The binder covers a largely helical surface of a conserved plasmid protein from Treponema primitia, along with a neighbouring strand and loop. Hydrophobic side chains lie there among charged and polar ones. The binder is a nanobody, and both chains are numbered sequentially, without an antibody numbering scheme. All structures and effects on binding come from a prediction model, and none is measured.

Target (possibly one domain of the protein): MGYEIRFLDSALEDVDSIIVYLSQFYPSTPQKFLDALERCTVNLKNNPVMYALYPDNPAFRRVVLSDYLVFYKVDEEKSLVEIYRILHGSRNLSQNIPEQGSQ

Starting nanobody: QVQLQESGGGLVQAGGSLRLSCAASGSISGILYTGWYRQAPGKEREFVAGISYSGSTIYADSVKGRFTISRDNDTVYLQMNSLKPEDTAVYYCAAVLLSGGDSSDLYQYWGQGTQVTVSS

This is the structural model for those sequences.
Amino acid sequence: MGYEIRFLDSALEDVDSIIVYLSQFYPSTPQKFLDALERCTVNLKNNPVMYALYPDNPAFRRVVLSDYLVFYKVDEEKSLVEIYRILHGSRNLSQNIPEQGSQ
Amino acid sequence: QVQLQESGGGLVQAGGSLRLSCAASGSISGILYTGWYRQAPGKEREFVAGISYSGSTIYADSVKGRFTISRDNDTVYLQMNSLKPEDTAVYYCAAVLLSGGDSSDLYQYWGQGTQVTVSS
Repeated sequence: MGYEIRFLDSALEDVDSIIVYLSQFYPSTPQKFLDALERCTVNLKNNPVMYALYPDNPAFRRVVLSDYLVFYKVDEEKSLVEIYRILHGSRNLSQNIPEQGSQ
Repeated sequence: QVQLQESGGGLVQAGGSLRLSCAASGSISGILYTGWYRQAPGKEREFVAGISYSGSTIYADSVKGRFTISRDNDTVYLQMNSLKPEDTAVYYCAAVLLSGGDSSDLYQYWGQGTQVTVSS
């Protein structure tokens, strides 16, 4: 009995921005990021509470994916993992976390 | 149930042009990234060009100014101009897409490849 994954529009926009940014360094870098993200989603389907709660806003859980942080919520009632944001670890996280899942 | 199909390969003289197509079919809800890769005999597969969800394009240095990637709905194109013998390879498209149905999972799919041969 596995969970379903859903990327919110904000997370899809984040992925697009990351692809464009990474392309400035090496052409293969966006693909490596996407491979890692795919592995992350496989892990979440199998164990959605695998990663720790985000201390600054425990409405979210946080996955570290190289230099990026994946923020998600688990909807146990719907057996659904909603991926909200994928942000570079150097960004101001308090301004970028979606209000819908706020405290 | 998603399939990618390349077309447009063939034999062309140096300095000529070809247009490759990569069509996605099946139950998909979105295409996040499509890339063209190539592999010459005895060499590793290398990146050629890519197009993101927003339409931003990325090119390997070896093809900048000669190749143009574009997208029209479900089909991604690679216009290859000023072809050189060193462009000879099997060209593959690969796409990162969201599957339809019960989830929006990320999956990567590869096409079968299309041969491009550039004679001098």

At the start, CDR1 lies against the target's L12 and I19, CDR2 hydrogen-bonds to its D16, and CDR3 reaches the strand at I5 and F7 and the helix from Q31 to K45. Each step mutates the parent, meaning the best design so far, and is compared with it.

Step 1 combines Y33D in CDR1 with L106Y in CDR3, and is predicted to bind far more weakly. In the parent, Y33 rests on the target's I19, and L106 on its F7 and L37. The variant cannot be placed reliably. A carboxylate beside I19 is plausibly costly, but the mutations are not separated here.

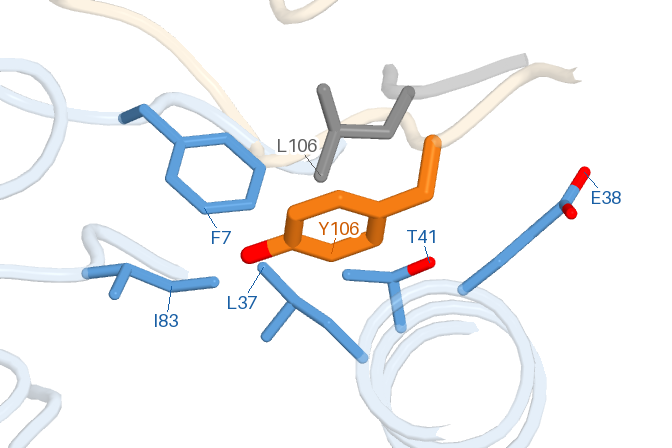
L106Y laid onto the parent's pose near target F7, L37, E38 and T41, with the old side chain gray, the new one orange and target residues blue. These views use one predicted model apiece and draw its polar contacts as dashes; the text goes by what most predictions agree on, which may be fewer bonds.

Step 2, L98R with Y107Q in CDR3, ranks worse. The parent's L98 meets the target's L12, while Y107 only grazes E38 and K45. The model settles on no pose, so a penalty for putting charge at a hydrophobic contact is only a guess.

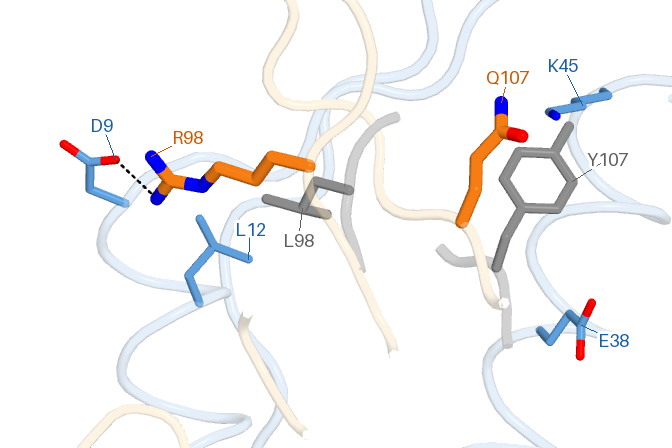
L98R and Y107Q with target D9, L12, E38 and K45.

Step 3 pairs S52Y in CDR2 with S104A in CDR3 and is much less likely to bind, by the model. Both serines make hydrogen bonds in the parent, S52 to the target's D16 and S104 to the backbone of I5 and F7. The variant's placement is uncertain. Tyrosine may be too bulky beside D16, and alanine has no hydroxyl to offer the strand.

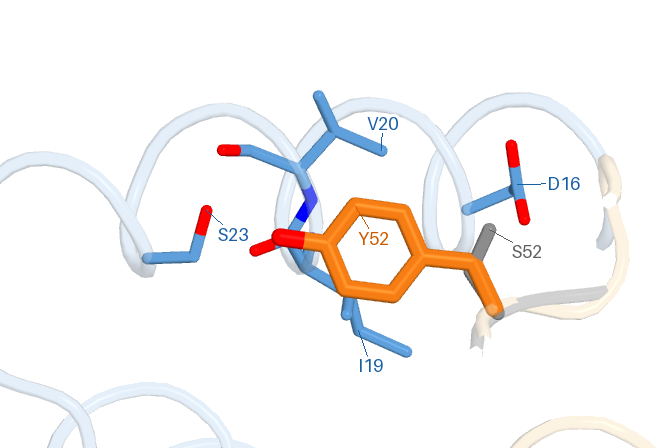
S52Y laid onto the parent's pose, with target D16, I19, V20 and S23.

Step 4, G30S in CDR1 with S52T, is expected to enhance affinity and becomes the parent. T52 keeps the hydrogen bond to the target's D16 and adds contact with I19, as suits a hydroxyl with a methyl beside it. S30 brushes the target's L12, where glycine had no steady contact. Binder L98 also trades L12 for F7, and L106 gains E38. Either mutation could contribute.

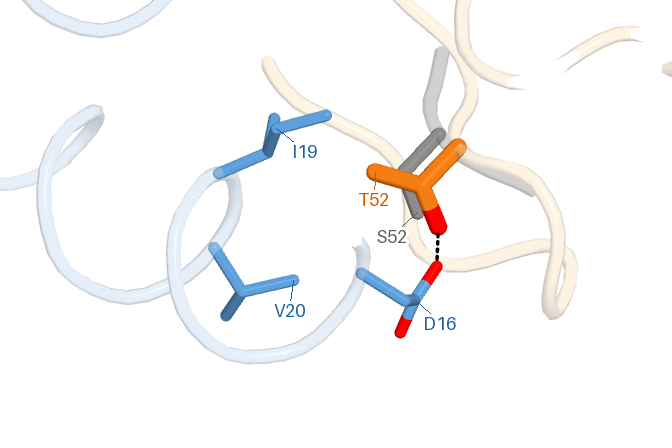
S52T with target D16, I19 and V20.

In step 5, I58Y in CDR2 ranks worse. Isoleucine sits against the target's S23, whereas tyrosine meets V20 in a shifted pose. The binder gains some contacts with V20 and P27, but T52 loses its bond to D16, Y33 leaves L34 and framework F47 leaves P27. In this parent, the ring seems to be accommodated at the expense of existing contacts.

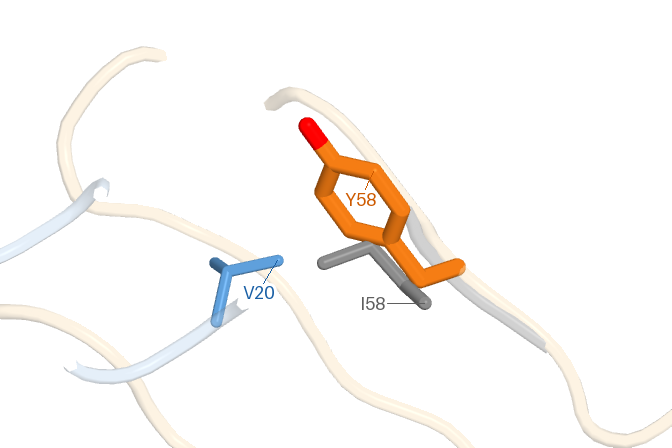
I58Y with target V20, the old binder laid onto the new pose.

Step 6 brings S30I and T52S, and the variant is predicted to bind more weakly. Binder residue 30 only skims the target's L12 either way. S52 makes just light contact with D16 and V20, without threonine's hydrogen bond or its contact with I19, which suggests the loss arises there.

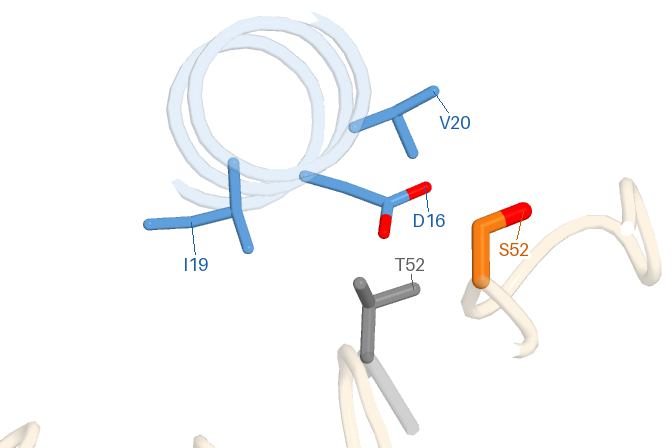
T52S with target D16, I19 and V20.

Step 7, Y33H with Y53E in CDR2, is expected to reduce affinity sharply. In the parent, Y33 covers the target's I19 and L34, while Y53 lies on L12 and shares a backbone hydrogen bond with D16. No dependable pose emerges. Histidine offers less hydrophobic surface, and glutamate may be repelled by D16.

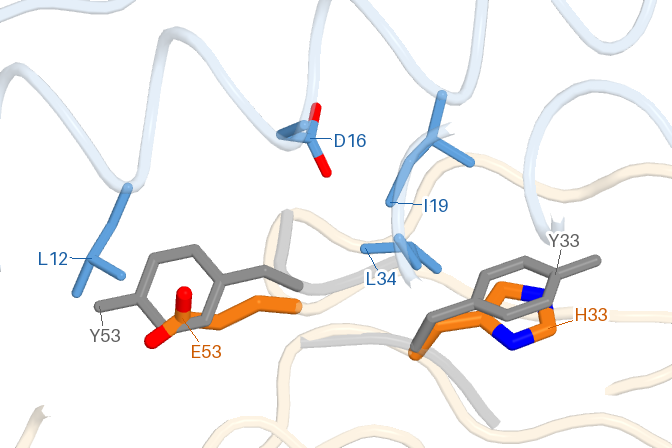
Y33H and Y53E laid onto the parent's pose, with target L12, D16, I19 and L34.

Step 8 combines T52S with S99P in CDR3 and ranks worse. S52 still bonds to the target's D16 but gives up I19, and residue 99 has no steady contact before or after. Binder S104 gains K45, while Y33, I58 and Q108 lose L34, S23 and Q31 respectively. This again hints that threonine's methyl helps, though proline may also disturb the loop.

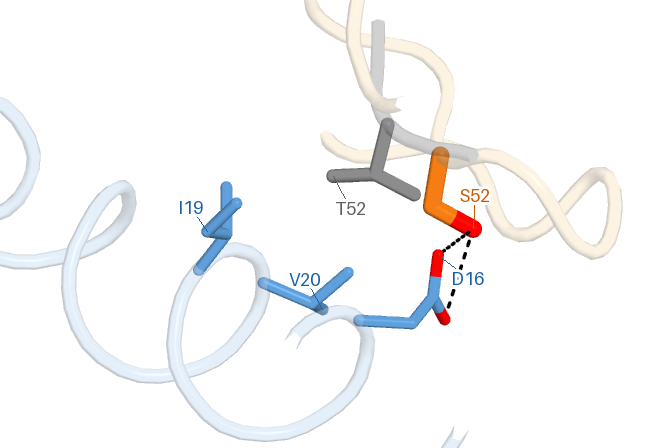
T52S with target D16, I19 and V20.

With S54P in CDR2 and S103A in CDR3, step 9 is far less likely to bind, by the model. S54 bonds to the target's D16 through both backbone and side chain. Proline has neither an amide hydrogen nor a hydroxyl, and hardly reaches D16, making it the likelier cause. A103 makes closer contact with the target's E4, but the pose moves, and Y33, T52 and L98 lose L34, I19 and F7 respectively.

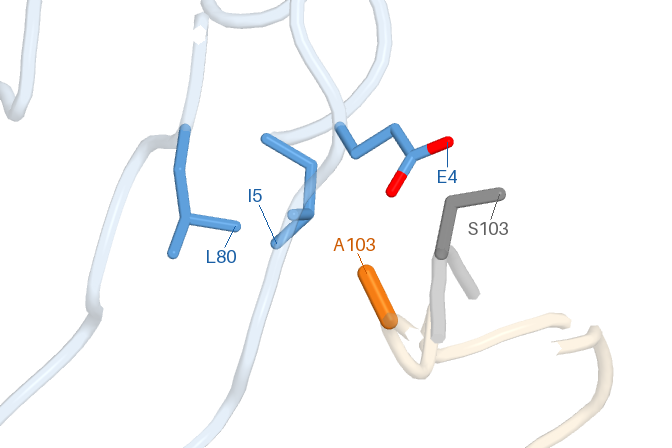
S103A with target E4, I5 and L80.

Step 10, I58L with L106N, ranks far worse. L58 keeps the target's S23 and adds V20. N106 only grazes E38, where leucine lay against both L37 and E38, and the binder shifts. A small polar amide probably covers this patch poorly.

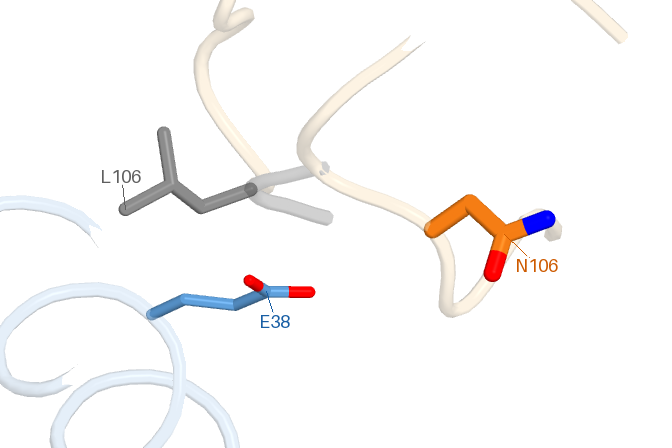
L106N with target E38, the old binder laid onto the new pose.

Step 11 makes L106Y alone, and predicted binding is essentially unchanged. Tyrosine retains the target's L37 and E38, adds F7 and T41, and hydrogen-bonds to the backbone of L34. The extra contacts bring no evident gain, so leucine stays. This tolerance points to Y33D as the problem in step 1, although the parent differs.

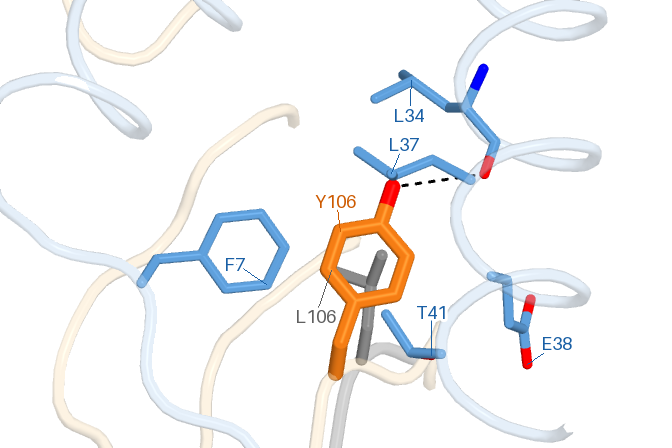
L106Y with target F7, L34, L37, E38 and T41.

In step 12, Y107K is predicted to bind more tightly and is carried forward. Both side chains make only glancing contact with the target's E38, so the contacts do not explain the gain. Longer-range attraction between lysine and that glutamate is one possibility.

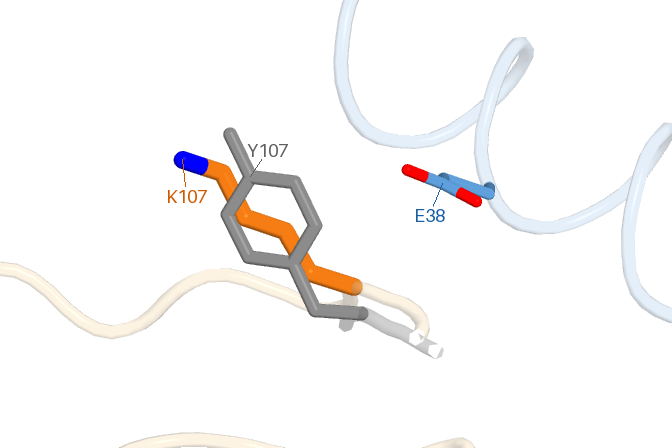
Y107K with target E38.

Step 13 pairs Y53R with Q108K in CDR3 and ranks better, becoming the new parent. K108 replaces a hydrogen bond to the target's Q31 with a salt bridge to D35. R53 keeps the contact with L12, though the backbone bond to D16 goes, as does one from binder S104 to K45. Both mutations put positive charge near target carboxylates, but their shares of the gain are unknown.

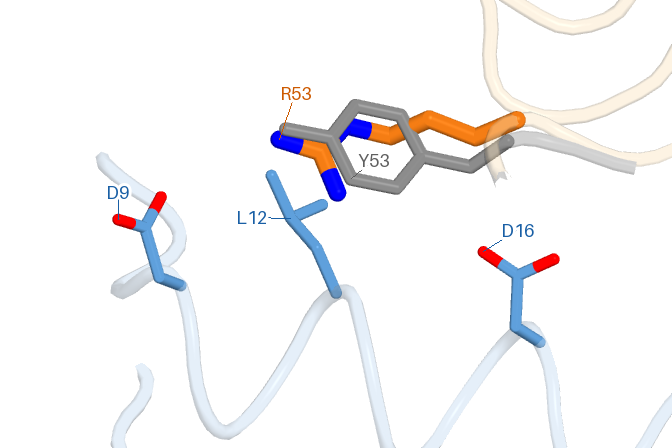
Y53R with target D9, L12 and D16.

Step 14, Y33F with S56T in CDR2, is expected to leave affinity about the same and is not kept. F33 covers the target's I19 and L34 as tyrosine does, suggesting that the ring matters more than the hydroxyl. T56 firms up a marginal contact with V20, to no net benefit.

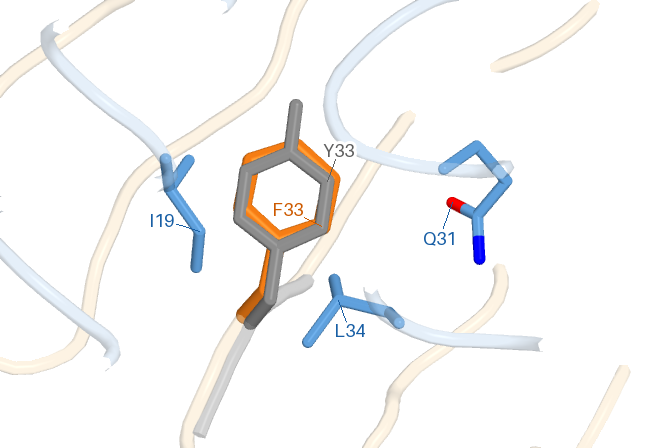
Y33F with target I19, Q31 and L34.

Step 15 introduces I58Y and K107H, and ranks level with the parent, which stays. Y58 now keeps the target's S23 and adds I19 and P30, while H107 skirts E38 as lysine does. Given step 5, the effect of tyrosine at 58 may depend on the surrounding sequence, or these two mutations may offset each other.

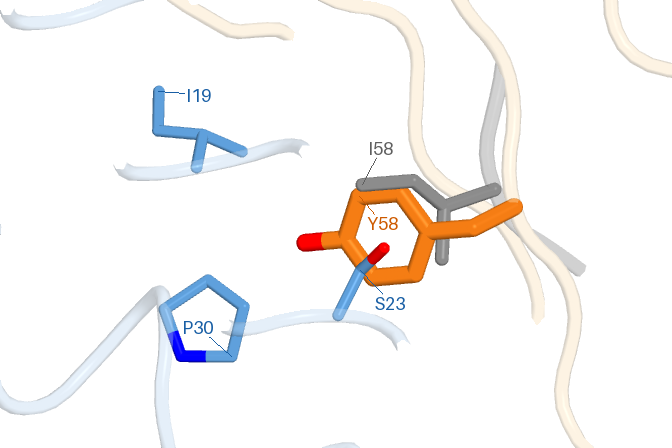
I58Y with target I19, S23 and P30.

Step 16, R53Y with S103R, is predicted to bind more weakly. Y53 regains the backbone bond to the target's D16 but lacks arginine's contact with L12. R103 reaches the target's E4, where serine had no steady contact. The result fits a preference for arginine at 53, although S103R could be responsible.

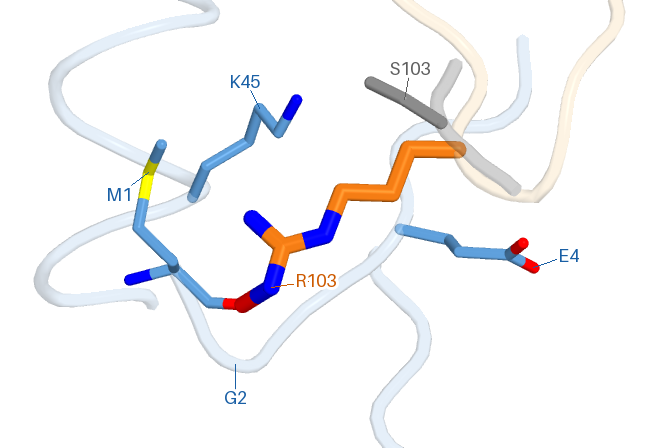
S103R with target M1, G2, E4 and K45.

In step 17, S104N with K107R makes no clear difference to predicted affinity and is not kept. N104 brushes the target's E4 and I5, where serine brushed only I5. R107 preserves both the positive charge and the light contact with E38, so little changes at the interface.

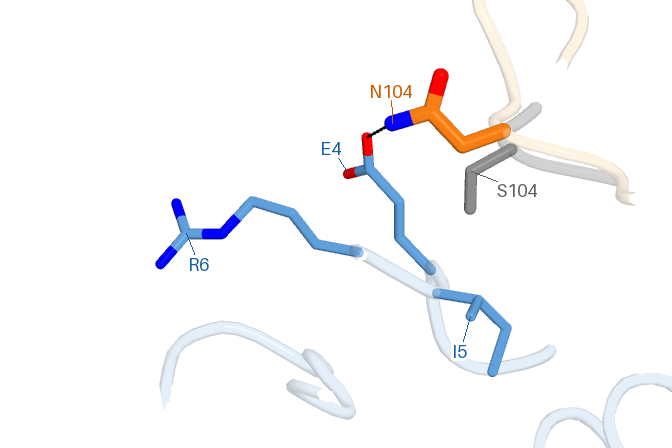
S104N with target E4, I5 and R6.

The best design overall comes from step 13 and carries G30S, S52T, Y53R, Y107K and Q108K. It ranks far better than the start, and its interface is predicted with confidence.

Final nanobody: QVQLQESGGGLVQAGGSLRLSCAASGSISSILYTGWYRQAPGKEREFVAGITRSGSTIYADSVKGRFTISRDNDTVYLQMNSLKPEDTAVYYCAAVLLSGGDSSDLKKYWGQGTQVTVSS

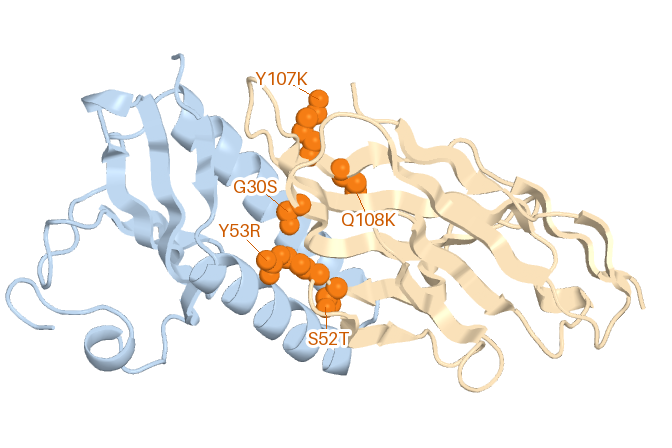
The final complex, with the target pale blue, the binder pale orange and side chains that differ from the start as orange spheres.

The predictions favor a binder that holds the target's D16 with small hydrogen-bond donors, threonine at 52 and serine at 54, and covers the hydrophobic surface nearby. That means an aromatic ring at binder 33 over I19 and L34, and leucine or tyrosine at 106 over L37, E38 and T41. Binder L32, V96, L98, F47 and I58 complete the cover, on L12, L34, F7, P27 and S23 respectively. Around it, the predictions favor positive residues at binder 53, 107 and 108, with K108 paired to the target's D35, while binder D105 pairs with K45.

They argue against acidic residues at binder 33 or 53, histidine at 33, tyrosine at 52, proline at 54, arginine at 98 and asparagine at 106, though each of these is tested only alongside another mutation. Extra contacts alone, as with tyrosine at 58 or 106, do not reliably improve predicted binding.